Swaps in a nanobody against a Thiolapillus brandeum protein

The target was the C-type lysozyme inhibitor domain-containing protein from Thiolapillus brandeum.

Target sequence: MIRKGLPILALAALMGGCSAMPPARQIHYRCDNDYPLRVELDGQQARIHLHDRTLVLPRRPDMKGERYVSDDRQQLFLRKGDQAVLAVSAGHGILRCTEVP

Starting nanobody, numbered sequentially along the chain: QVQLVESGGGVVQPGRSLRLSCAASGSTSSIKVMGWYRQAPGKQRELVASIDIDLELLNYADSVKGRFTISRDNSKNTMYLQMNSLKPEDTAVYYCYAILGDGNPFKKTEEKKYWGQGTQVTVSS

Predicted complex (target, then binder):
């Protein structure tokens, strides 16, 4: 009974009953120069999908909106209502964005 | 209208440290960005570091990352540049600057830039 492969069935049932949960929210923005931006928010961090990479920024409390910032404070995603700003590299400009349906 | 006064420049040996200060007065509640530029003889003025106050965002030139740290004391309207591991190529006049804005980070507004008089930093043996 105990050594007859029943553990494989129990393991399969657990694995078969669970799948990875998707991120909580997906939001699309149109930014300066019509740059498209796709962002995933899970309450703890923002995943920001750029054409060449994905940024993962932890959430920080902010009185003026939802603020997501790198530990070195050089990368930022800030949103309030349908507006957002993104800074991805030191010395580069701020990208201003508006949510799209 | 903002006035900016730098202090802390001087002559130091390579590998040593300096701390620059910039005190702001006037319409300081309208300051959106504070930072430092530098200009070496025969070169163009270049950004060293800045703070966007509303976004709490830091910027550093690649040449100073890991060696320089910018910080701000809100209660005193004073900005600092801690310069560690100084090199001869850091020799320049360092200028404090400020940009005023309307406090809305989501809106691009006219930005008027204000400059201090500059403070000399010389790194030589």

All structures and outcomes here came from computed predictions, and no affinity was measured.

Mutant 1. The binder's Leu58 was changed to Pro and Phe106 to Tyr. Leu58, in CDR2, had packed against target Arg73 and shared a backbone-to-backbone hydrogen bond with it. Phe106, in CDR3, had rested on target Leu78, Arg79, Lys80, Gln83, Ala84 and Val85. The pair was predicted to be neutral, and the starting sequence remained the working design. The binder docked differently, however, with Pro58's backbone bonded to target Arg53 and Tyr106 against target His28 and Val100. The tie therefore did not show that the original site tolerated either swap.

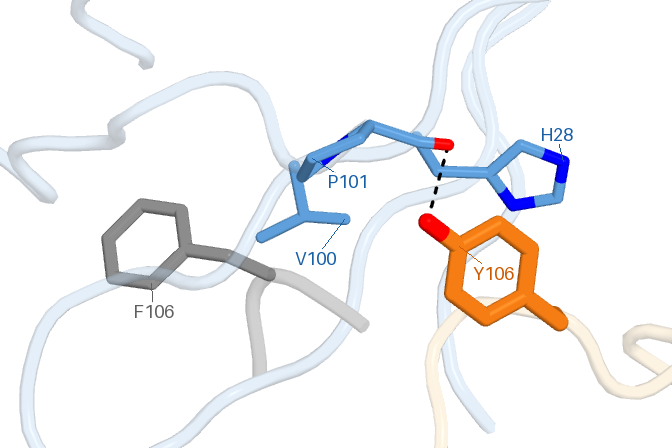
Phe106 to Tyr near target His28, Val100 and Pro101, with the old binder laid onto the new pose (old side chain gray, new orange, target residues blue). Throughout, dashed lines are the polar contacts of just the one model drawn; the text follows the consensus of the predictions, so the two can differ.

Mutant 2. Binder Leu55, in CDR2, went to Ala. The leucine had touched target Leu76 and Ile94 while its backbone hydrogen-bonded to target Arg67. This mutant was expected to be a weaker binder. Ala55 kept the bond but reached neither hydrophobic residue. New links from binder Asp54 to target Arg67 and binder Glu56 to target Arg73 apparently did not make up for the lost packing.

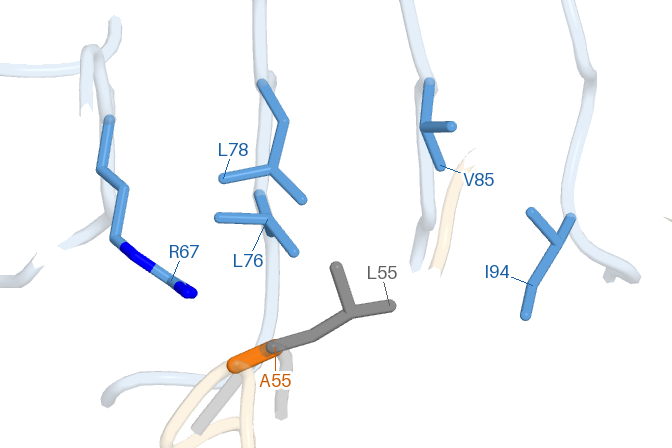
Leu55 to Ala, with target Arg67, Leu76 and Ile94.

Mutant 3. Two CDR3 residues were swapped, Gly103 to Asp and Phe106 to Glu. Gly103 had made no consistent contact, whereas Phe106 had covered the target patch around Leu78 and Val85. The calculation strongly disfavored the pair and found no reliable pose. Putting a charge on that partly hydrophobic patch was a plausible cause, though losing glycine's flexibility could also have mattered.

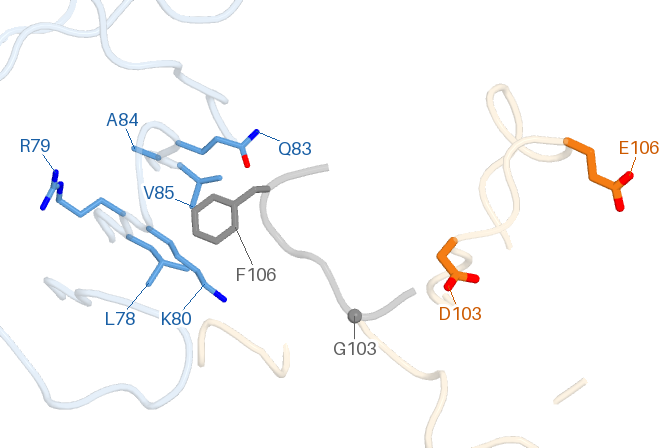
Phe106 to Glu and Gly103 to Asp, laid onto the earlier pose, with target Leu78, Lys80 and Val85.

Mutant 4. Binder Leu55, which lay against target Leu76 and Ile94, became Val. The swap was predicted to be highly deleterious. Val55 retained Leu76 and the backbone bond to target Arg67 but lost Ile94. Shorter and branched near the backbone, valine probably fitted poorly, although the contacts did not explain why it fared worse than alanine.

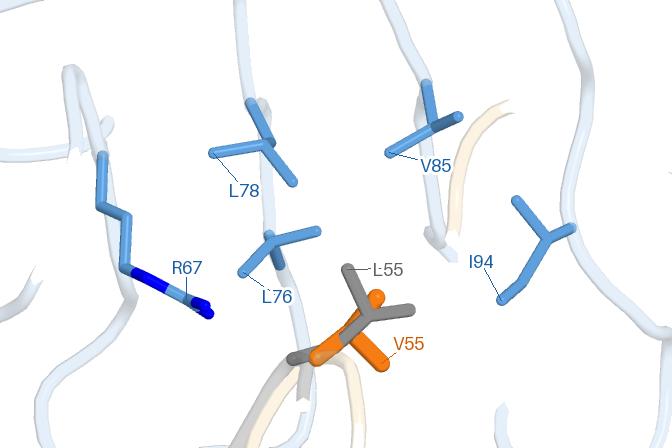
Leu55 to Val, with target Leu76, Val85 and Ile94.

Mutant 5. In the binder's CDR2, Leu57 was changed to Phe. It had packed against target Gln74 and Gln75. The calculation favored this swap, and the mutant became the working design. Phe57 kept Gln74 and traded Gln75 for target Ala87, Val88, Ser89 and Ile94. Binder Asn59 gained hydrogen bonds to target Ser89 and the Ala90 backbone, and binder Tyr60 met target Gln74. The broad ring likely covered a surface beyond leucine's reach and helped seat its neighbors.

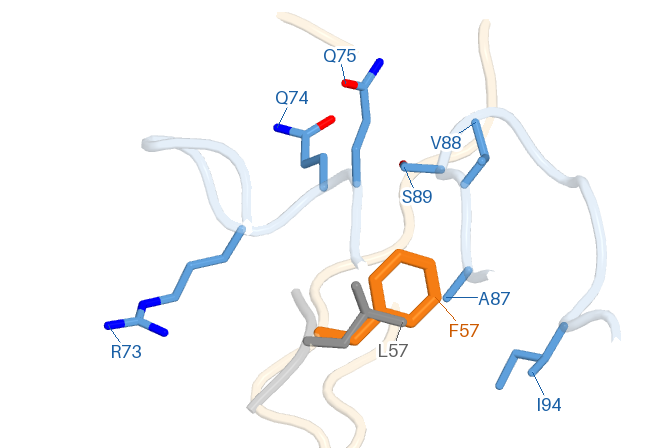
Leu57 to Phe, with target Gln74, Ala87, Val88, Ser89 and Ile94.

Mutant 6. Binder Leu55 went to Phe. In the working design it had touched target Leu76 and bonded through its backbone to target Arg67. A much weaker binder was expected, and no dependable pose emerged. A rigid ring may not have suited the space that leucine occupied.

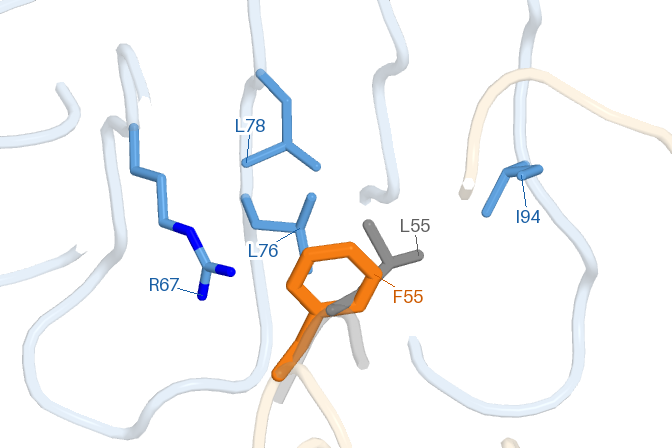
Leu55 to Phe, with target Arg67, Leu76 and Leu78.

Mutant 7. The binder swaps were Leu58 to His and Asn59 to Gln. Leu58 had held target Arg73 through packing and a backbone bond, while Asn59 had hydrogen-bonded to target Ser89 and the backbones of Ala90 and Gly91. Together they were predicted to be deleterious. His58 only grazed target Arg73 and Gln74, and Gln59 touched Ser89 and Ala90 without bonding. Binder Phe57 shifted from target Val88 and Ser89 toward Arg73 and Gln75. The lost hydrogen bonds probably mattered, but the two swaps could not be separated.

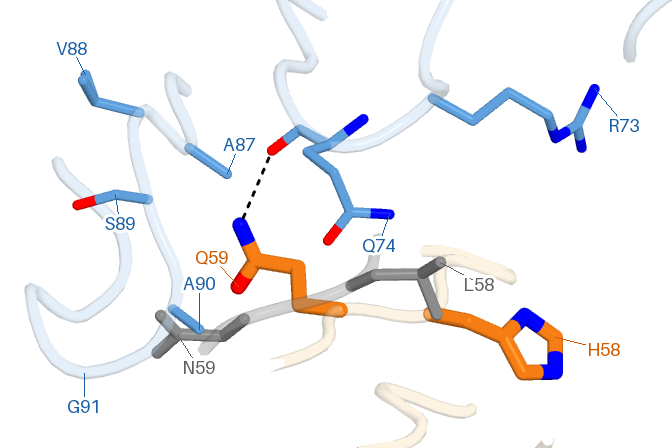
Leu58 to His and Asn59 to Gln, with target Arg73, Gln74, Ser89 and Ala90.

Mutant 8. Binder Leu58, the partner of target Arg73, was changed to Gln. The swap was strongly disfavored by the calculation. Gln58 lost the backbone bond and hardly reached target Arg73 or Gln74. Binder Asn59 also released target Ser89, and binder Tyr60 left Gln74. Leucine's packing along the arginine may have steadied this whole stretch of the binder.

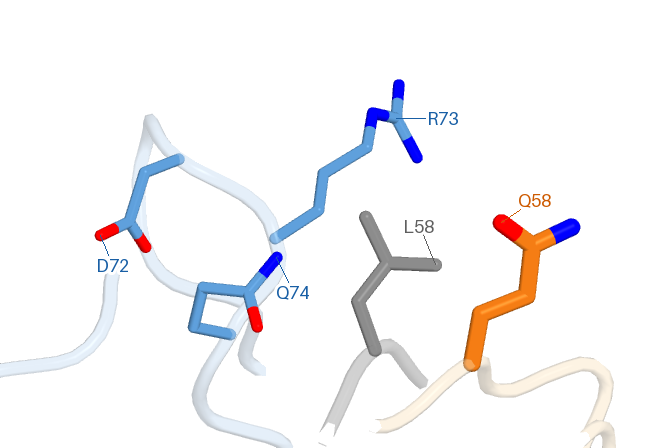
Leu58 to Gln, with target Asp72, Arg73 and Gln74.

Mutant 9. Binder Leu55, in contact with target Leu76 and Arg67, became Asn. This was predicted to be severely deleterious, with no trustworthy pose. Asparagine resembles leucine in outline, but its polar amide was probably a poor partner for a hydrophobic surface.

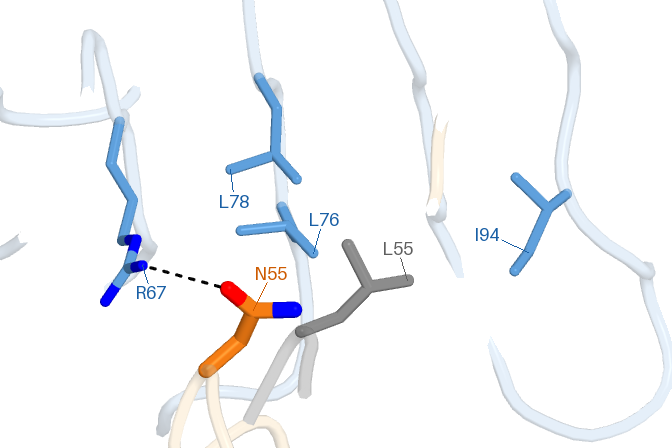
Leu55 to Asn, with target Arg67, Leu76 and Ile94.

Mutant 10. Glu56, in the binder's CDR2, went to Trp. The glutamate had formed a salt bridge with target Arg73. The mutant was expected to be a stronger binder and became the working design, now carrying Trp56 and Phe57. Trp56 packed against target Met63, Val69 and Arg73. An indole can cover nonpolar side chains while lying along an arginine, which likely outweighed a salt bridge competing with water.

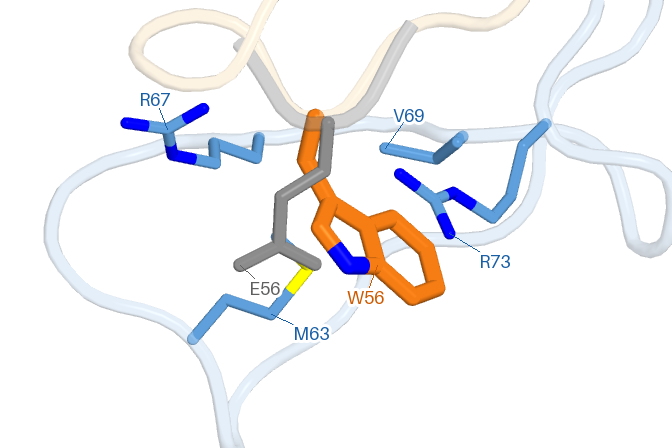
Glu56 to Trp, with target Met63, Val69 and Arg73.

Mutant 11. Binder Leu58 was changed to Glu and Asn59 to Thr. Leu58 had paired with target Arg73, and Asn59 had hydrogen-bonded to target Ser89 and Ala90. The calculation heavily disfavored the combination and could not place the binder with confidence. A negative charge beside the arginine brought no evident rescue, and either swap might have caused the loss.

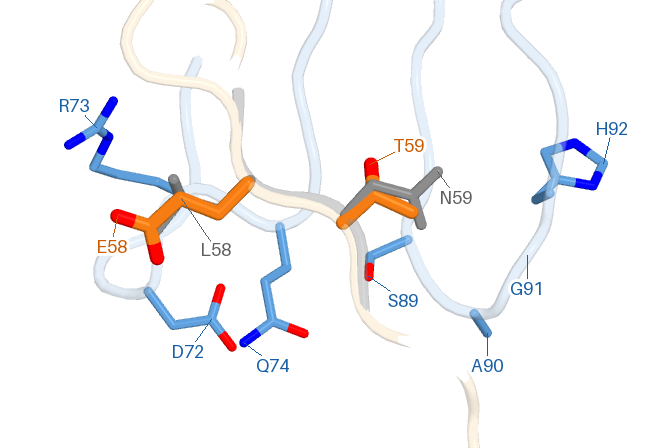
Leu58 to Glu and Asn59 to Thr, laid onto the earlier pose, with target Arg73, Ser89 and Ala90.

Mutant 12. Binder Phe57 and Lys108 each went to Tyr. Phe57 had covered target Gln74, Ala87, Val88 and Ser89, while Lys108, in CDR3, had just brushed target Arg96. The result was expected to be a far weaker binder. Yet Tyr57 kept all those partners and bonded to the Ser89 backbone, Tyr108 packed against Arg96, and binder Pro105 gained a backbone bond to Arg96. The contacts did not explain the decline.

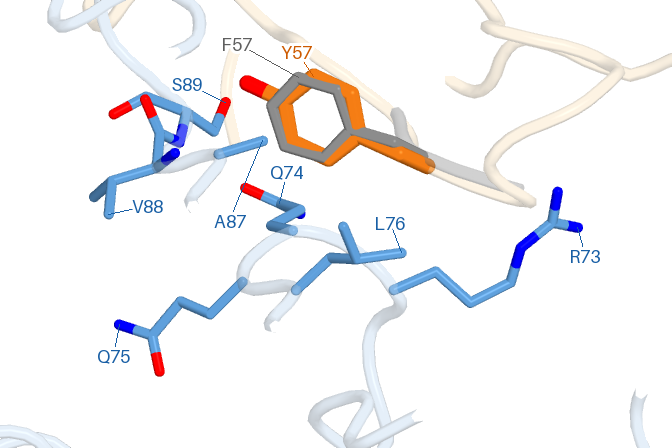
Phe57 to Tyr, with target Gln74, Ala87, Val88 and Ser89.

Mutant 13. Binder Leu55 was swapped to Trp. It had by then packed against target Leu76, Val85 and Ile94, with its backbone still bonded to target Arg67. The prediction was strongly deleterious. Trp55 touched target Leu76, Leu78 and Val85 but lost Ile94 and the Arg67 bond. The bulky ring probably displaced the backbone, again suggesting that this site needed leucine's shape as well as its hydrophobicity.

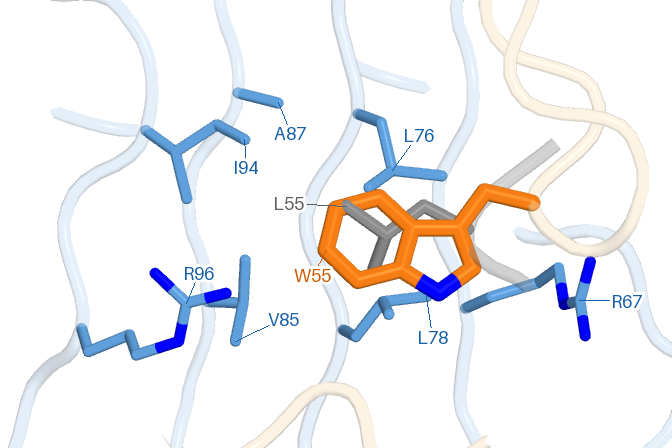
Leu55 to Trp, with target Arg67, Leu76, Leu78 and Val85.

Mutant 14. This binder combined Phe57 to Tyr with Leu58 to Ser. Phe57 had lain on target Gln74 and Ala87 through Ser89, and Leu58 on target Arg73. The pair was sharply disfavored by the calculation. Tyr57 traded Val88 and Ser89 for target Ile94, and Ser58 kept the backbone bond to Arg73 without the packing. Binder Trp56 lost target Val69, and binder Asn59 lost its bond to target Ala90. The loop appeared to have loosened, though neither swap could be singled out.

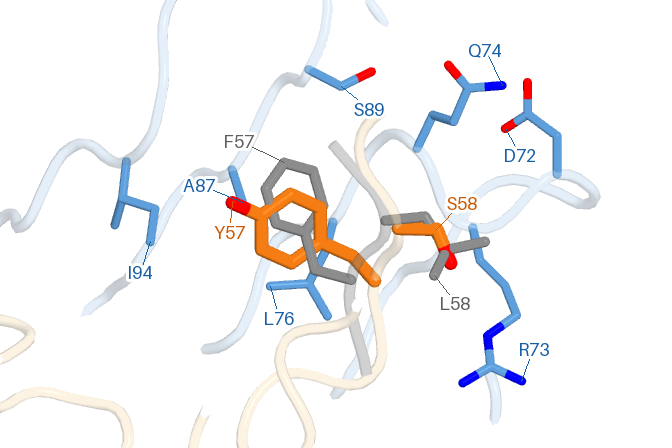
Phe57 to Tyr and Leu58 to Ser, with target Arg73, Gln74, Ala87 and Ile94.

Mutant 15. In the binder's CDR2, Asp54 went to Glu and Phe57 to Trp. Asp54 had bonded through its backbone to target Arg67, and Phe57 had touched target Gln74, Ala87, Val88 and Ser89. The pair was predicted to be beneficial, and both swaps joined Trp56 in the working design. Glu54 kept the same bond. Trp57 retained the old contacts, added target Gly93 and Ile94, and hydrogen-bonded to the Gln74 backbone. Binder Pro105 also gained a backbone bond to target Arg96. The indole's larger face and NH donor offered a plausible reason, but neither swap was tested alone.

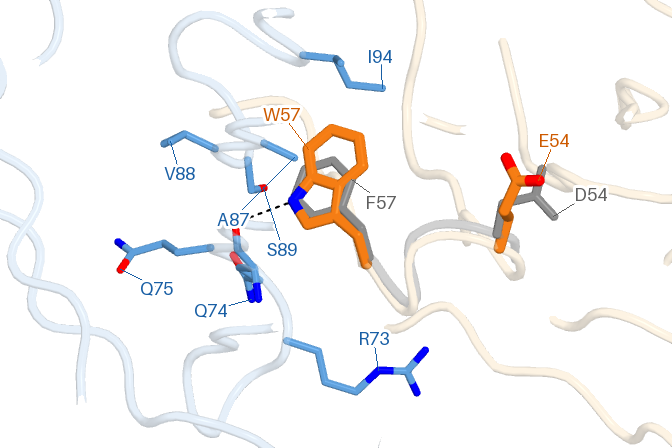
Phe57 to Trp and Asp54 to Glu, with target Gln74, Ala87, Val88, Ser89 and Ile94.

Mutant 16. Binder Leu55 became Tyr and Pro105, in CDR3, became Lys. Leu55 had touched target Leu76 and Val85, and Pro105 target Leu78, while their backbones bonded to target Arg67 and Arg96, respectively. This mutant was expected to be a much weaker binder. Tyr55 packed against Arg67, Leu76 and Leu78 but lost its hydrogen bond. Lys105 kept its bond and lay across target Leu78, Val85 and Ile94, while binder Trp57 left target Val88 and Ser89. Another ring at 55 may have disturbed the loop, though a charge on the hydrophobic patch could also have contributed.

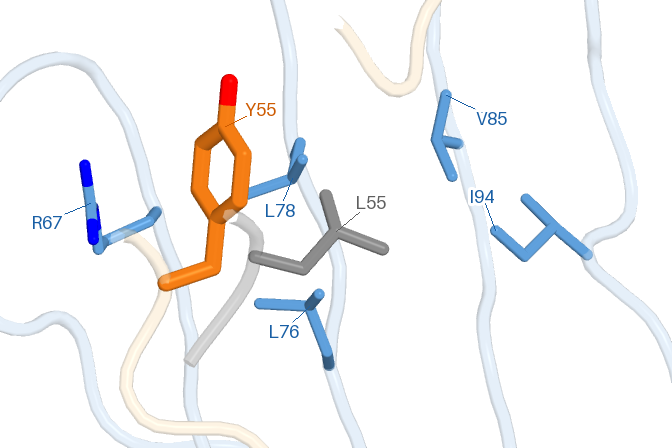
Leu55 to Tyr, with target Arg67, Leu76, Leu78 and Val85.

Mutant 17. Binder Ile51, in CDR2 and only marginally in contact with target Arg73, went to Leu. The swap was predicted to be neutral and was not kept. Leu51 made the same faint contact, as might be expected of a conservative change at the edge of the interface.

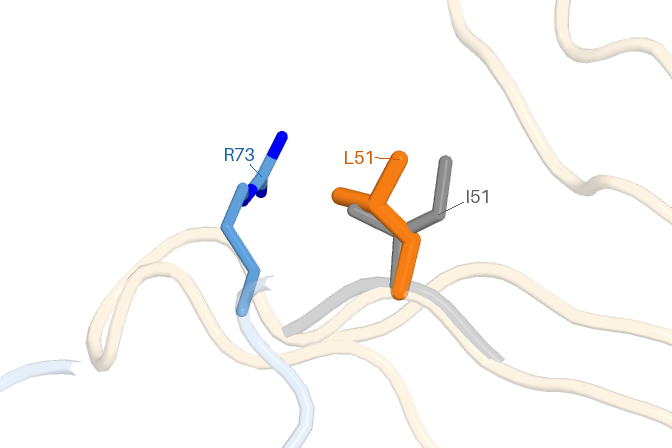
Ile51 to Leu, with target Arg73.

Mutant 18. Binder Asn59, which had hydrogen-bonded to the backbone of target Ala90, was changed to Gly. The calculation disfavored this by a wide margin. Gly59 scarcely touched Ala90, although binder Leu47 now packed there. Binder Trp57 lost target Val88 and Gly93, and binder Tyr60 lost its backbone bond to target Ser89. Asparagine's amide had probably anchored this segment to the target loop.

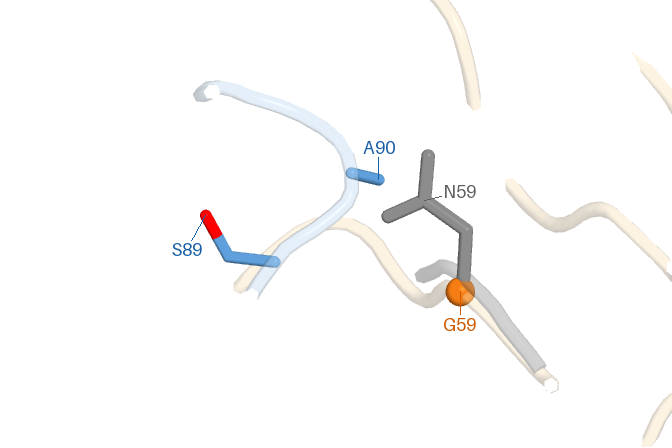
Asn59 to Gly, with target Ser89 and Ala90.

The best design overall was mutant 15, which differed from the start by Asp54 to Glu, Glu56 to Trp and Leu57 to Trp. It had a confidently modelled interface and was expected to be a far stronger binder than the starting nanobody.

Final sequence: QVQLVESGGGVVQPGRSLRLSCAASGSTSSIKVMGWYRQAPGKQRELVASIDIELWWLNYADSVKGRFTISRDNSKNTMYLQMNSLKPEDTAVYYCYAILGDGNPFKKTEEKKYWGQGTQVTVSS

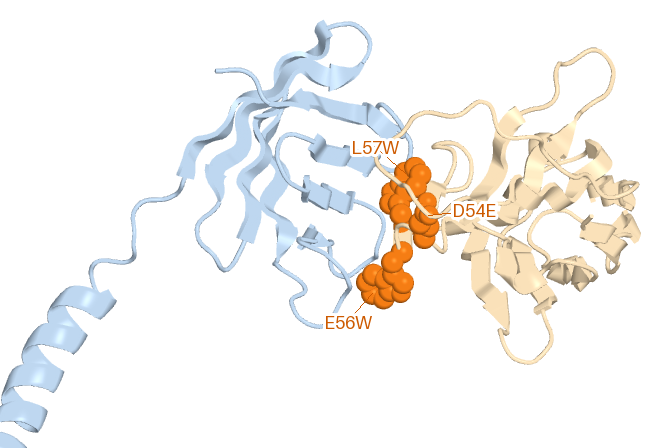
The final complex, with the target pale blue, the binder pale orange and the side chains that differ from the start as orange spheres.

The predictions favored an interface carried mainly by the binder's CDR2. Position 56 preferred tryptophan over glutamate against target Met63, Val69 and Arg73. Position 57 preferred a large aromatic ring spanning target Gln74, Ala87 through Ser89 and Ile94, with tryptophan, accompanied by Glu54, doing best. Leucine was favored at 55, against target Leu76 and Val85, and at 58, along target Arg73, each with its backbone hydrogen bond intact. Asparagine suited 59, bonding to the target's Ala90 backbone. In CDR3, Phe106 covered the target patch around Leu78 and Val85, though it was never swapped alone.

The calculation argued against smaller, polar or aromatic residues at 55, glutamine at 58 and glycine at 59. With less certainty, because the swaps came in pairs, it disfavored other polar residues at 58, tyrosine at 57 and new charges in CDR3. Although the target site was rich in arginine, the predictions favored well-fitted nonpolar packing and preserved backbone hydrogen bonds over simply adding opposite charge.